# Reshaping a nanobody against an Imm33 domain protein

Our target is the immunity protein Imm33 domain-containing protein from Enterovibrio.

Here is its sequence: MTQHTELNGNSSHSPILLGYVIVNKKLIDDGKSIGYFYRETPDSSEDSGWRFFTGEETQEFVDNAENFVLYSASKLAALHPAILPFLGLNAPVELEWYEDDYVLVEEA

And here is the starting nanobody, numbered sequentially rather than by an antibody scheme: QVQLQESGGGLVQAGGSLRLSCVASGRTLGLLVIVWFRQAPGKERKFVAAILGESTEYAESVKGRFTISRDNAKNTVHLQMNSLKPEDTAVYYCHSVSFSDRRPYWGKGTQVTVSS

A model of the two together, with the target as the first chain:
């Protein structure tokens, strides 16, 4: 990716320089936990390819665009630090929460 | 499956305006993410703008000049292009991804030509 900055003021944290993510609004507004996320190959660098879900969505919920938002990867990681180790994984990749950690789903 | 059809392209003078439309058809349960891309001759396809629900993203080169919007009742997304420049000349493509089948859908494109 296009990156060069360390202007965040804290040398122990590099900025996350990914394109936008697509995320269920409840993960931002309602404090729900990320239970499922995957990365598909994006068609431009502006899209990170990452999509985030609670893991409990009904089909009707998923089919309603108003339930989702384009969001900053770095802001999402600040709200949900547990995803940070995985954001560098190449597409295709799929993860789900199981017991006390995220595990890879190998059917992607 | 989803089919995407662009319209509204044409020839316009620099400084002018055009409004592109992308209509989704087929098994449409609502448009999720709609992205406009453009491709100038001999160049790579480039991101222009995206919309999901009420959230939008724009390429830096078009911020303040282009506005993406949607009309859910008609399964249509619009790209309002103002203050057009010759460097906006390209084929403009509508693109979507569905969560249900995780497949990209592309329209056939509409030509925009901006004369100086």
């Amino acid at each position: 990716m296009t990156q060069h900055t360390e202007l965040n003021g804290n040398s122990s944290h590099s900025p996350i320089l990914l394109g936008y993510v697509i995320v269920n609004k409840k993960l931002i507004d309602d404090g729900k936990s990320i239970g499922y996320f995957y990365r598909e190959t994006p068609d431009s660098s502006e899209d990170s390819g990452w999509r985030f879900f609670t893991g409990e969505e009904t089909q009707e919920f998923v089919d309603n665009a108003e339930n989702f938002v384009l969001y900053s990867a770095s802001k999402l990681a600040a709200l949900h630090p547990a995803i940070l180790p995985f954001l560098g994984l190449n597409a295709p990749v799929e993860l789900e929460w199981y017991e006390d950690d995220y595990v890879l789903v190998e059917e992607a | 499956q989803v089919q995407l059809q662009e319209s509204g392209g044409g020839l316009v003078q620099a400084g002018g305006s055009l409004r592109l439309s992308c209509v989704a058809s087929g098994r449409t349960l609502g448009l999720l993410v709609i992205v406009w891309f453009r491709q100038a001759p001999g160049k790579e396809r480039k991101f222009v703008a995206a919309i999901l629900g009420e959230s939008t993203e724009y390429a830096e080169s078009v911020k303040g000049r282009f506005t993406i919007s949607r009309d859910n009742a008609k399964n249509t997304v619009h790209l309002q292009m103002n203050s057009l420049k010759p460097e906006d000349t390209a084929v403009y493509y509508c693109h979507s991804v569905s969560f249900s089948d995780r497949r990209p859908y592309w329209g056939k494109g509409t030509q925009v030509t901006v004369s100086s």

Every structure and outcome we discuss comes from comparing computed interfaces, not from measurement.

## 1. Arg102Thr

We begin in the binder's CDR3 loop with Arg102Thr, and predicted affinity is far lower. Arginine hydrogen-bonds to target Tyr36, lies against Tyr38 and forms a salt bridge with Glu94. With threonine, the nanobody cannot be placed reliably. Presumably a short, neutral side chain lacks the reach and charge this site calls for.

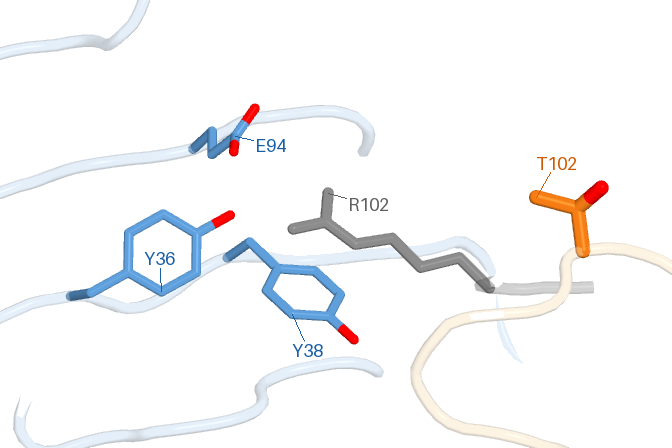
Arg102Thr, with the old side chain in gray, the new one in orange, and target Tyr36, Tyr38 and Glu94 in blue. The close-ups each come from a single predicted structure, whose polar contacts are dashed; only those that persist from model to model count as bonds in the text.

## 2. Ser55Gly

Over in CDR2, Ser55Gly is expected to hurt. Serine rests on target Leu70 and hydrogen-bonds to its backbone, whereas glycine only grazes Val69 and Leu70. Binder Glu54 picks up a salt bridge with target Lys25, but that apparently does not cover the loss. We stay with the starting design.

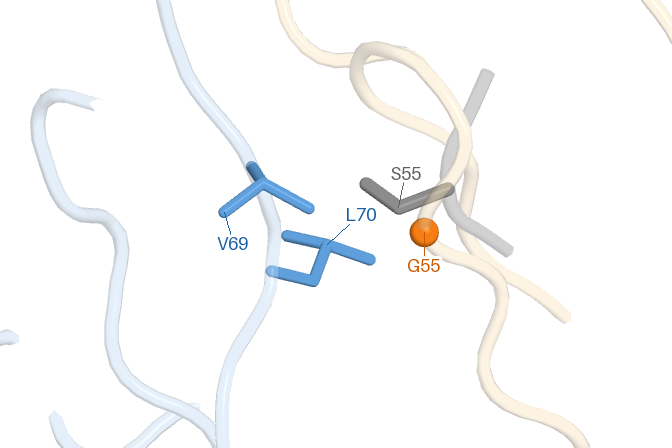
Ser55Gly beside target Val69 and Leu70.

## 3. Pro104Lys

Back in CDR3, Pro104Lys gives a better predicted binder. Proline has no lasting contact with the target. Lysine reaches a target loop, hydrogen-bonding to the backbone of Thr41 and lying against Asp43 in a salt bridge. Those additions seem to outweigh two losses: binder Val33 leaves target Ile22, and binder Ser100 drops its hydrogen bond to target Gln59. We carry Lys104 forward.

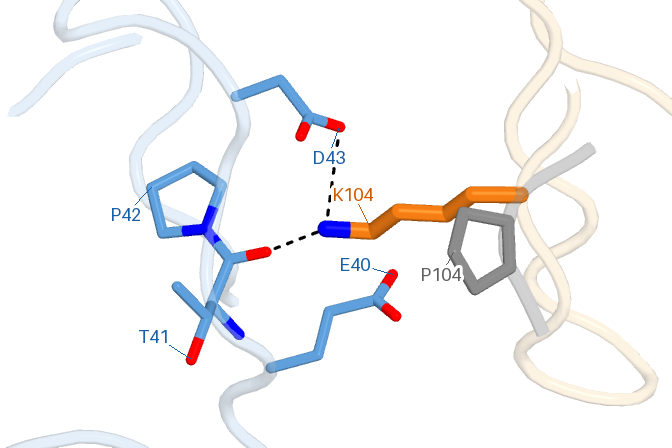
Pro104Lys with target Glu40, Thr41, Pro42 and Asp43.

## 4. Leu52Phe

Now take Leu52Phe in CDR2, which is predicted to be strongly deleterious. Leucine sits in a hydrophobic patch formed by target Ile22, Ala65, Phe68, Val69 and Leu70. The mutant yields no trustworthy pose, so we have no new contacts to inspect. A reasonable guess is that the rigid ring is too bulky for the space.

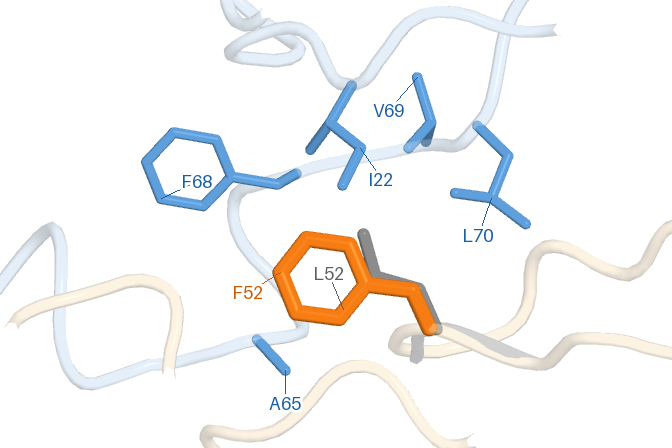
Leu52Phe among target Ile22, Ala65, Phe68, Val69 and Leu70.

## 5. Leu52Val

At the same position, Leu52Val outperforms the best design so far in silico. Valine gives up target Ile22 but holds the rest of the patch. Look at the neighbours, too: binder Val33 returns to Ile22, and binder Gly53 forms a backbone-to-backbone hydrogen bond with target Ala65. The smaller side chain may let the loop settle closer. We keep Val52.

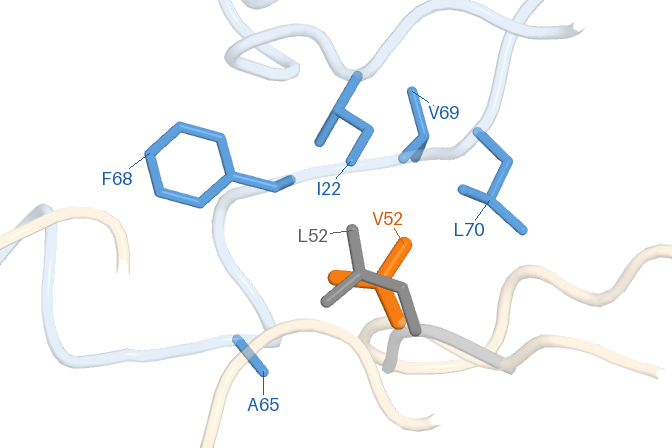
Leu52Val among target Ile22, Ala65, Phe68, Val69 and Leu70.

## 6. Phe99Leu

With Phe99Leu in CDR3, predicted affinity is higher. Going in, phenylalanine touches target Ile22, Arg51, Phe53 and Phe68. Leucine loses Phe53, but its backbone now hydrogen-bonds to target Tyr38, and binder His95 settles against target Asp43. Perhaps a slimmer hydrophobic residue covers the patch while leaving the main chain better placed. Leu99 joins the design.

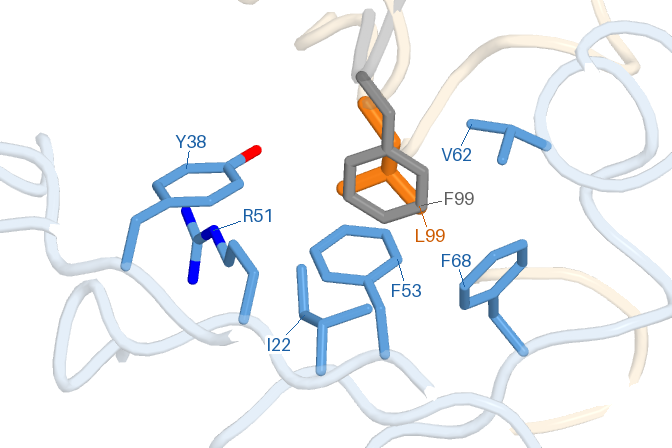
Phe99Leu with target Ile22, Tyr38, Arg51, Phe53 and Phe68.

## 7. Lys104His

What about Lys104His? This mutant is a poorer predicted binder. Histidine hydrogen-bonds to target Glu40 and Asp43, but lysine's salt bridge to Asp43 and its bond to the Thr41 backbone are gone. So is the link between binder Gly53 and target Ala65. Being shorter and mostly uncharged, histidine probably suits this acidic loop less well, and lysine stays.

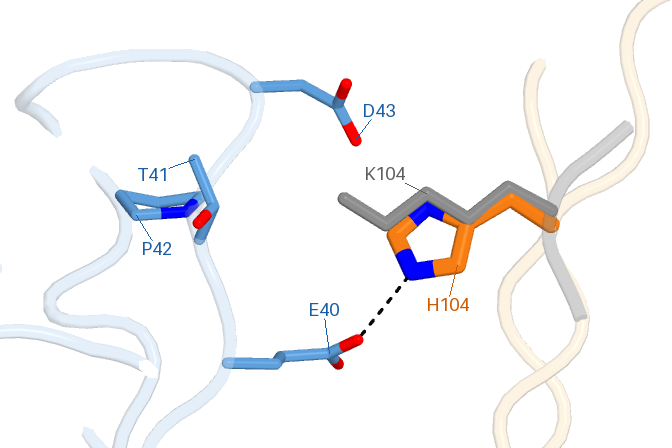
Lys104His with target Glu40, Thr41, Pro42 and Asp43.

## 8. Ser100Val

The CDR3 swap Ser100Val is predicted to be neutral. Serine's hydrogen bond to target Asp63 gives way to a nonpolar contact with target Val62. That looks like an even trade, and we leave serine in place.

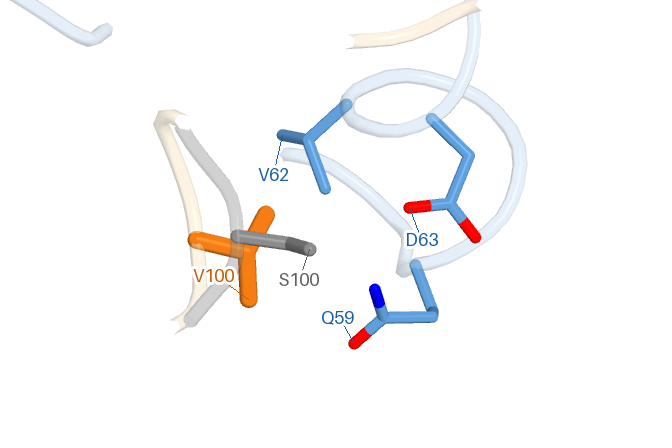
Ser100Val near target Gln59, Val62 and Asp63.

## 9. Leu29Gln/Gly53Pro

Here CDR1 and CDR2 change together, as Leu29Gln/Gly53Pro, and the mutant underperforms badly in silico. Gln29 meets target Asp63, where leucine had no steady partner. Pro53 leans on target Ala65 and Glu66, but glycine's backbone hydrogen bond to Ala65 disappears.

The surroundings rearrange as well. Binder Val52 loses target Ala65 and Phe68 to binder Leu32, binder Leu31 leaves target Asp63, and binder Glu54 pairs with target Lys25. Proline restricts the backbone and has no amide hydrogen, which makes it a natural suspect, but we cannot separate the two swaps. Neither is kept.

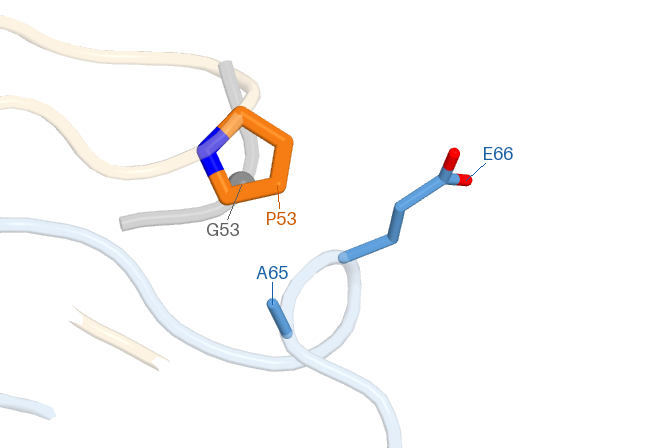
Gly53Pro beside target Ala65 and Glu66.

## 10. Leu32Val/Ser55Thr

In the same two loops, Leu32Val/Ser55Thr is predicted to be beneficial. Leu32 only brushes target Ala65, while valine sits against both Asp63 and Ala65. Threonine preserves what serine does, touching target Val69 and Leu70 and hydrogen-bonding to the Leu70 backbone.

Elsewhere, binder Phe47 gains target Ser44, binder Arg70 gains target Ala65, and binder Val52 trades Ala65 for Ile22. Binder Leu31 loses target Asp63, and binder Glu54 moves clear of the similarly charged target Glu66. A snugger fit with less repulsion could explain the result, though the credit belongs to the pair. Both go forward.

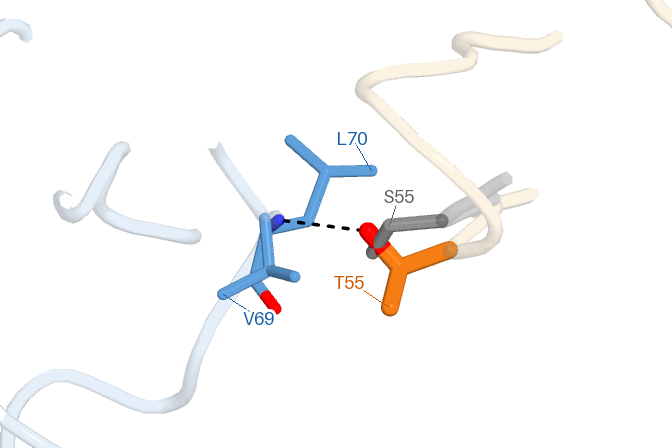
Ser55Thr beside target Val69 and Leu70.

## 11. Val97Ser/Ser100Arg

Within CDR3, Val97Ser/Ser100Arg leaves predicted affinity about where it was. Val97 hardly reaches target Glu40, and serine there finds no stable partner. At binder position 100, contact with target Val62 is replaced by contact and a hydrogen bond with Gln59, plus a salt bridge with Asp63. Binder Arg70 slips off target Ala65. Notice that a new salt bridge does not guarantee a better mutant. We keep neither swap.

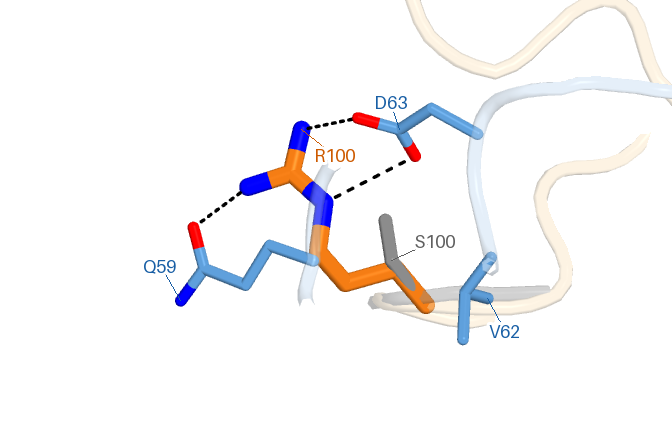
Ser100Arg near target Gln59, Val62 and Asp63.

## 12. Val52Ile/Lys104Arg

Next come two conservative swaps, Val52Ile/Lys104Arg, and together they are expected to hurt. Isoleucine contacts target Ala65 in place of Ile22. Arginine keeps the bond to target Thr41 and forms salt bridges with both Glu40 and Asp43, but it also approaches the target's positive Arg51.

Meanwhile, binder Glu54 is near target Glu66 again, and binder Phe47, Arg70 and Leu99 lose their respective links to target Ser44, Ala65 and Tyr38. Extra bulk or charge repulsion may be responsible, and either swap could contribute. Val52 and Lys104 remain.

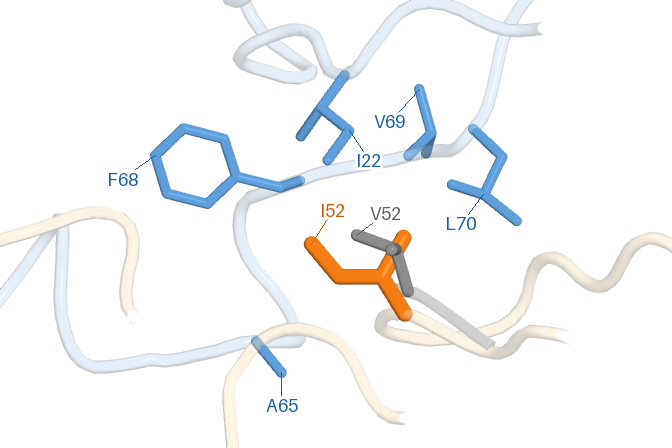
Val52Ile among target Ile22, Ala65, Phe68, Val69 and Leu70.

## 13. Val33Met

In CDR1, Val33Met performs on a par with the best design so far in silico. Methionine retains valine's contact with target Ile22 and extends to Tyr20, while binder Gly30 gains a backbone hydrogen bond with target Asp63. Against that, binder Val32 and Arg70 lose target Asp63 and Ala65, respectively, and binder Glu54 nears target Glu66. The changes plausibly cancel, and valine stays.

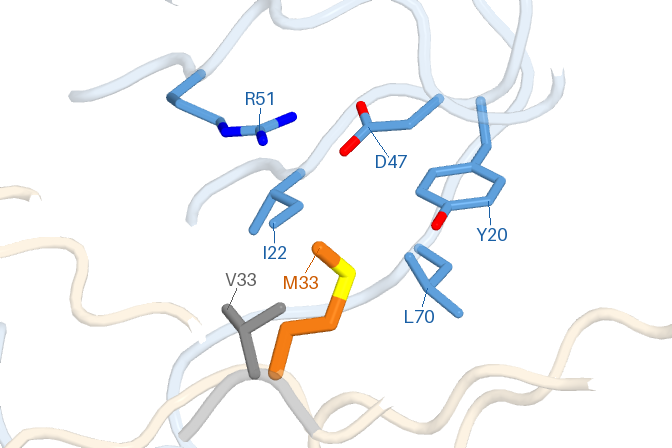
Val33Met with target Tyr20, Ile22, Asp47, Arg51 and Leu70.

## 14. Leu29Gly/Leu99Arg

For Leu29Gly/Leu99Arg, predicted affinity is lower. Binder position 29 just skims target Asp63 either way. Arg99 hydrogen-bonds to target Tyr38 and touches Phe53 and Val62, but it gives up leucine's contacts with Ile22 and Phe68 and puts a positive charge beside Arg51. Binder Val32 also loses target Asp63, and binder Arg70 loses target Ala65. A charge on this largely hydrophobic patch is a plausible cause, although glycine could also loosen CDR1. We set both aside.

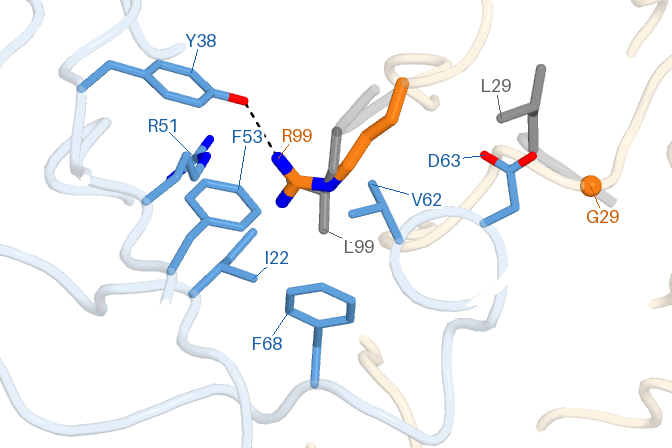
Leu29Gly/Leu99Arg with target Ile22, Tyr38, Arg51, Phe53, Val62, Asp63 and Phe68.

## 15. Val33Leu/Ser100Arg

The pair Val33Leu/Ser100Arg is expected neither to help nor to hurt. Leucine touches target Ile22, just as valine does. Arg100 keeps target Val62, adds Phe53 and makes a backbone hydrogen bond to Tyr38, while binder Leu99 loses its own bond to that tyrosine. In effect, the bond moves one residue along. The design is unchanged.

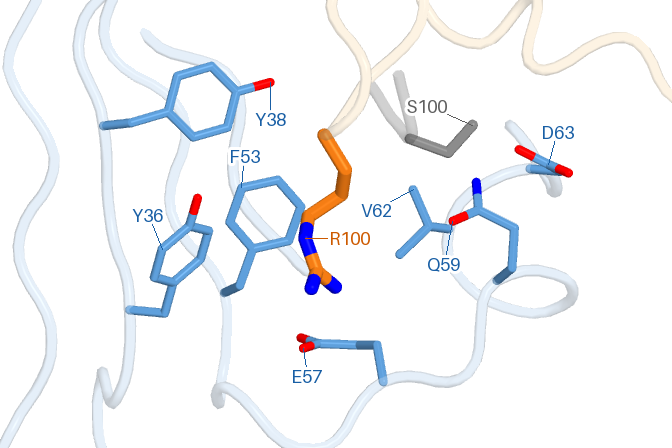
Ser100Arg with target Tyr38, Phe53, Val62 and their neighbours.

## 16. Ser100Arg

On its own, Ser100Arg is predicted to be neutral. We see the same added contact with target Phe53, and the same handover of the target Tyr38 bond from binder Leu99 to Arg100. This suggests that Val33Leu was not masking any real effect in the previous mutant. Serine stays.

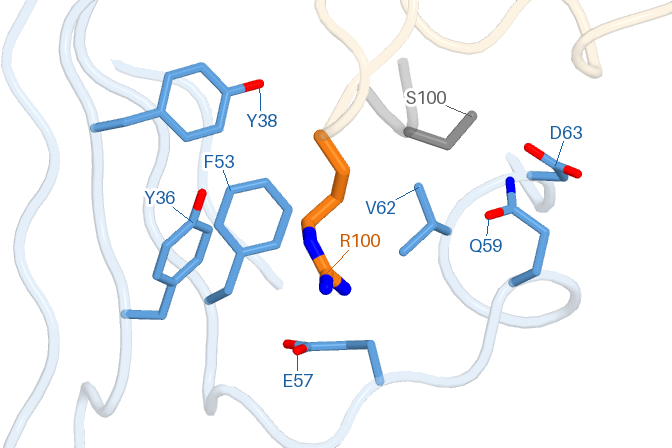
Ser100Arg with target Tyr36, Tyr38, Phe53 and Val62.

## 17. Leu29Phe

Returning to CDR1, Leu29Phe makes a comparable predicted binder. The ring rests on target Asp63, which leucine scarcely reaches, while binder Arg70 loses target Ala65. An aromatic ring probably gains little from an acidic neighbour, and we retain leucine.

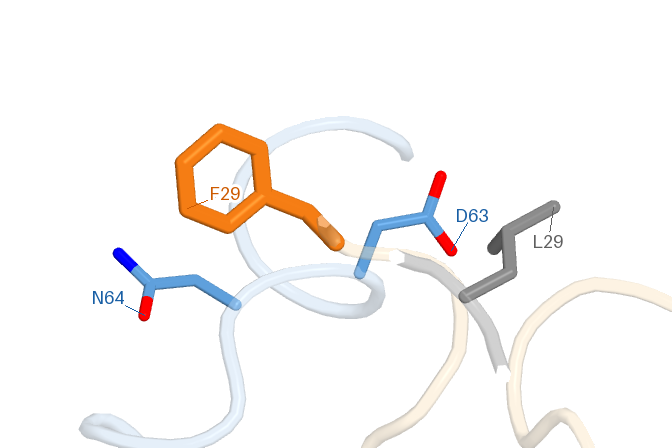
Leu29Phe near target Asp63 and Asn64, with the old binder laid onto the new pose.

## What this target wants from a binder

The best design overall is mutant 10, which carries Leu32Val/Leu52Val/Ser55Thr/Phe99Leu/Pro104Lys. Its predicted affinity is far higher than that of the starting nanobody, and its interface is modelled with confidence.

Here is its sequence: QVQLQESGGGLVQAGGSLRLSCVASGRTLGLVVIVWFRQAPGKERKFVAAIVGETTEYAESVKGRFTISRDNAKNTVHLQMNSLKPEDTAVYYCHSVSLSDRRKYWGKGTQVTVSS

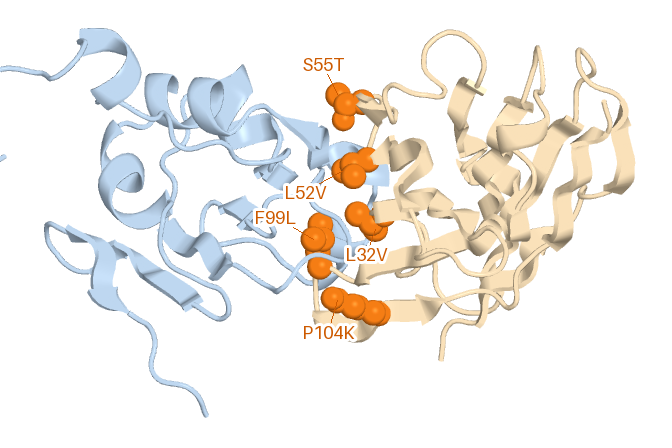
The whole final complex, with the target in pale blue, the binder in pale orange and the side chains that differ from the start as orange spheres.

So what should you take home? First, the predictions favor two positive side chains in CDR3: Arg102 against target Tyr36, Tyr38 and Glu94, and Lys104 against target Thr41 and Asp43. Binder Phe37, His95 and Trp106 also gather around Asp43, though no mutant tests them.

Second, they favor modestly sized hydrophobic residues around target Ile22 and Phe68, namely valine at binder position 52 and leucine at 99. Both arrive with new backbone hydrogen bonds, so fit seems to matter more than bulk. Nearby, the favored design keeps Gly53 against target Ala65 and a small hydroxyl-bearing residue at binder position 55 to bond with the backbone of target Leu70. Thr55 and Val32 are supported only as a pair.

Binder positions 29, 33 and 100 tolerate some variety, but extra contacts there bring no predicted gain. What the predictions advise against is shortening Arg102 to threonine, putting phenylalanine at 52, stripping the side chain from 55 or using histidine at 104. More tentatively, since the evidence comes from paired swaps, they also disfavor proline at 53 and arginines that approach the target's Arg51.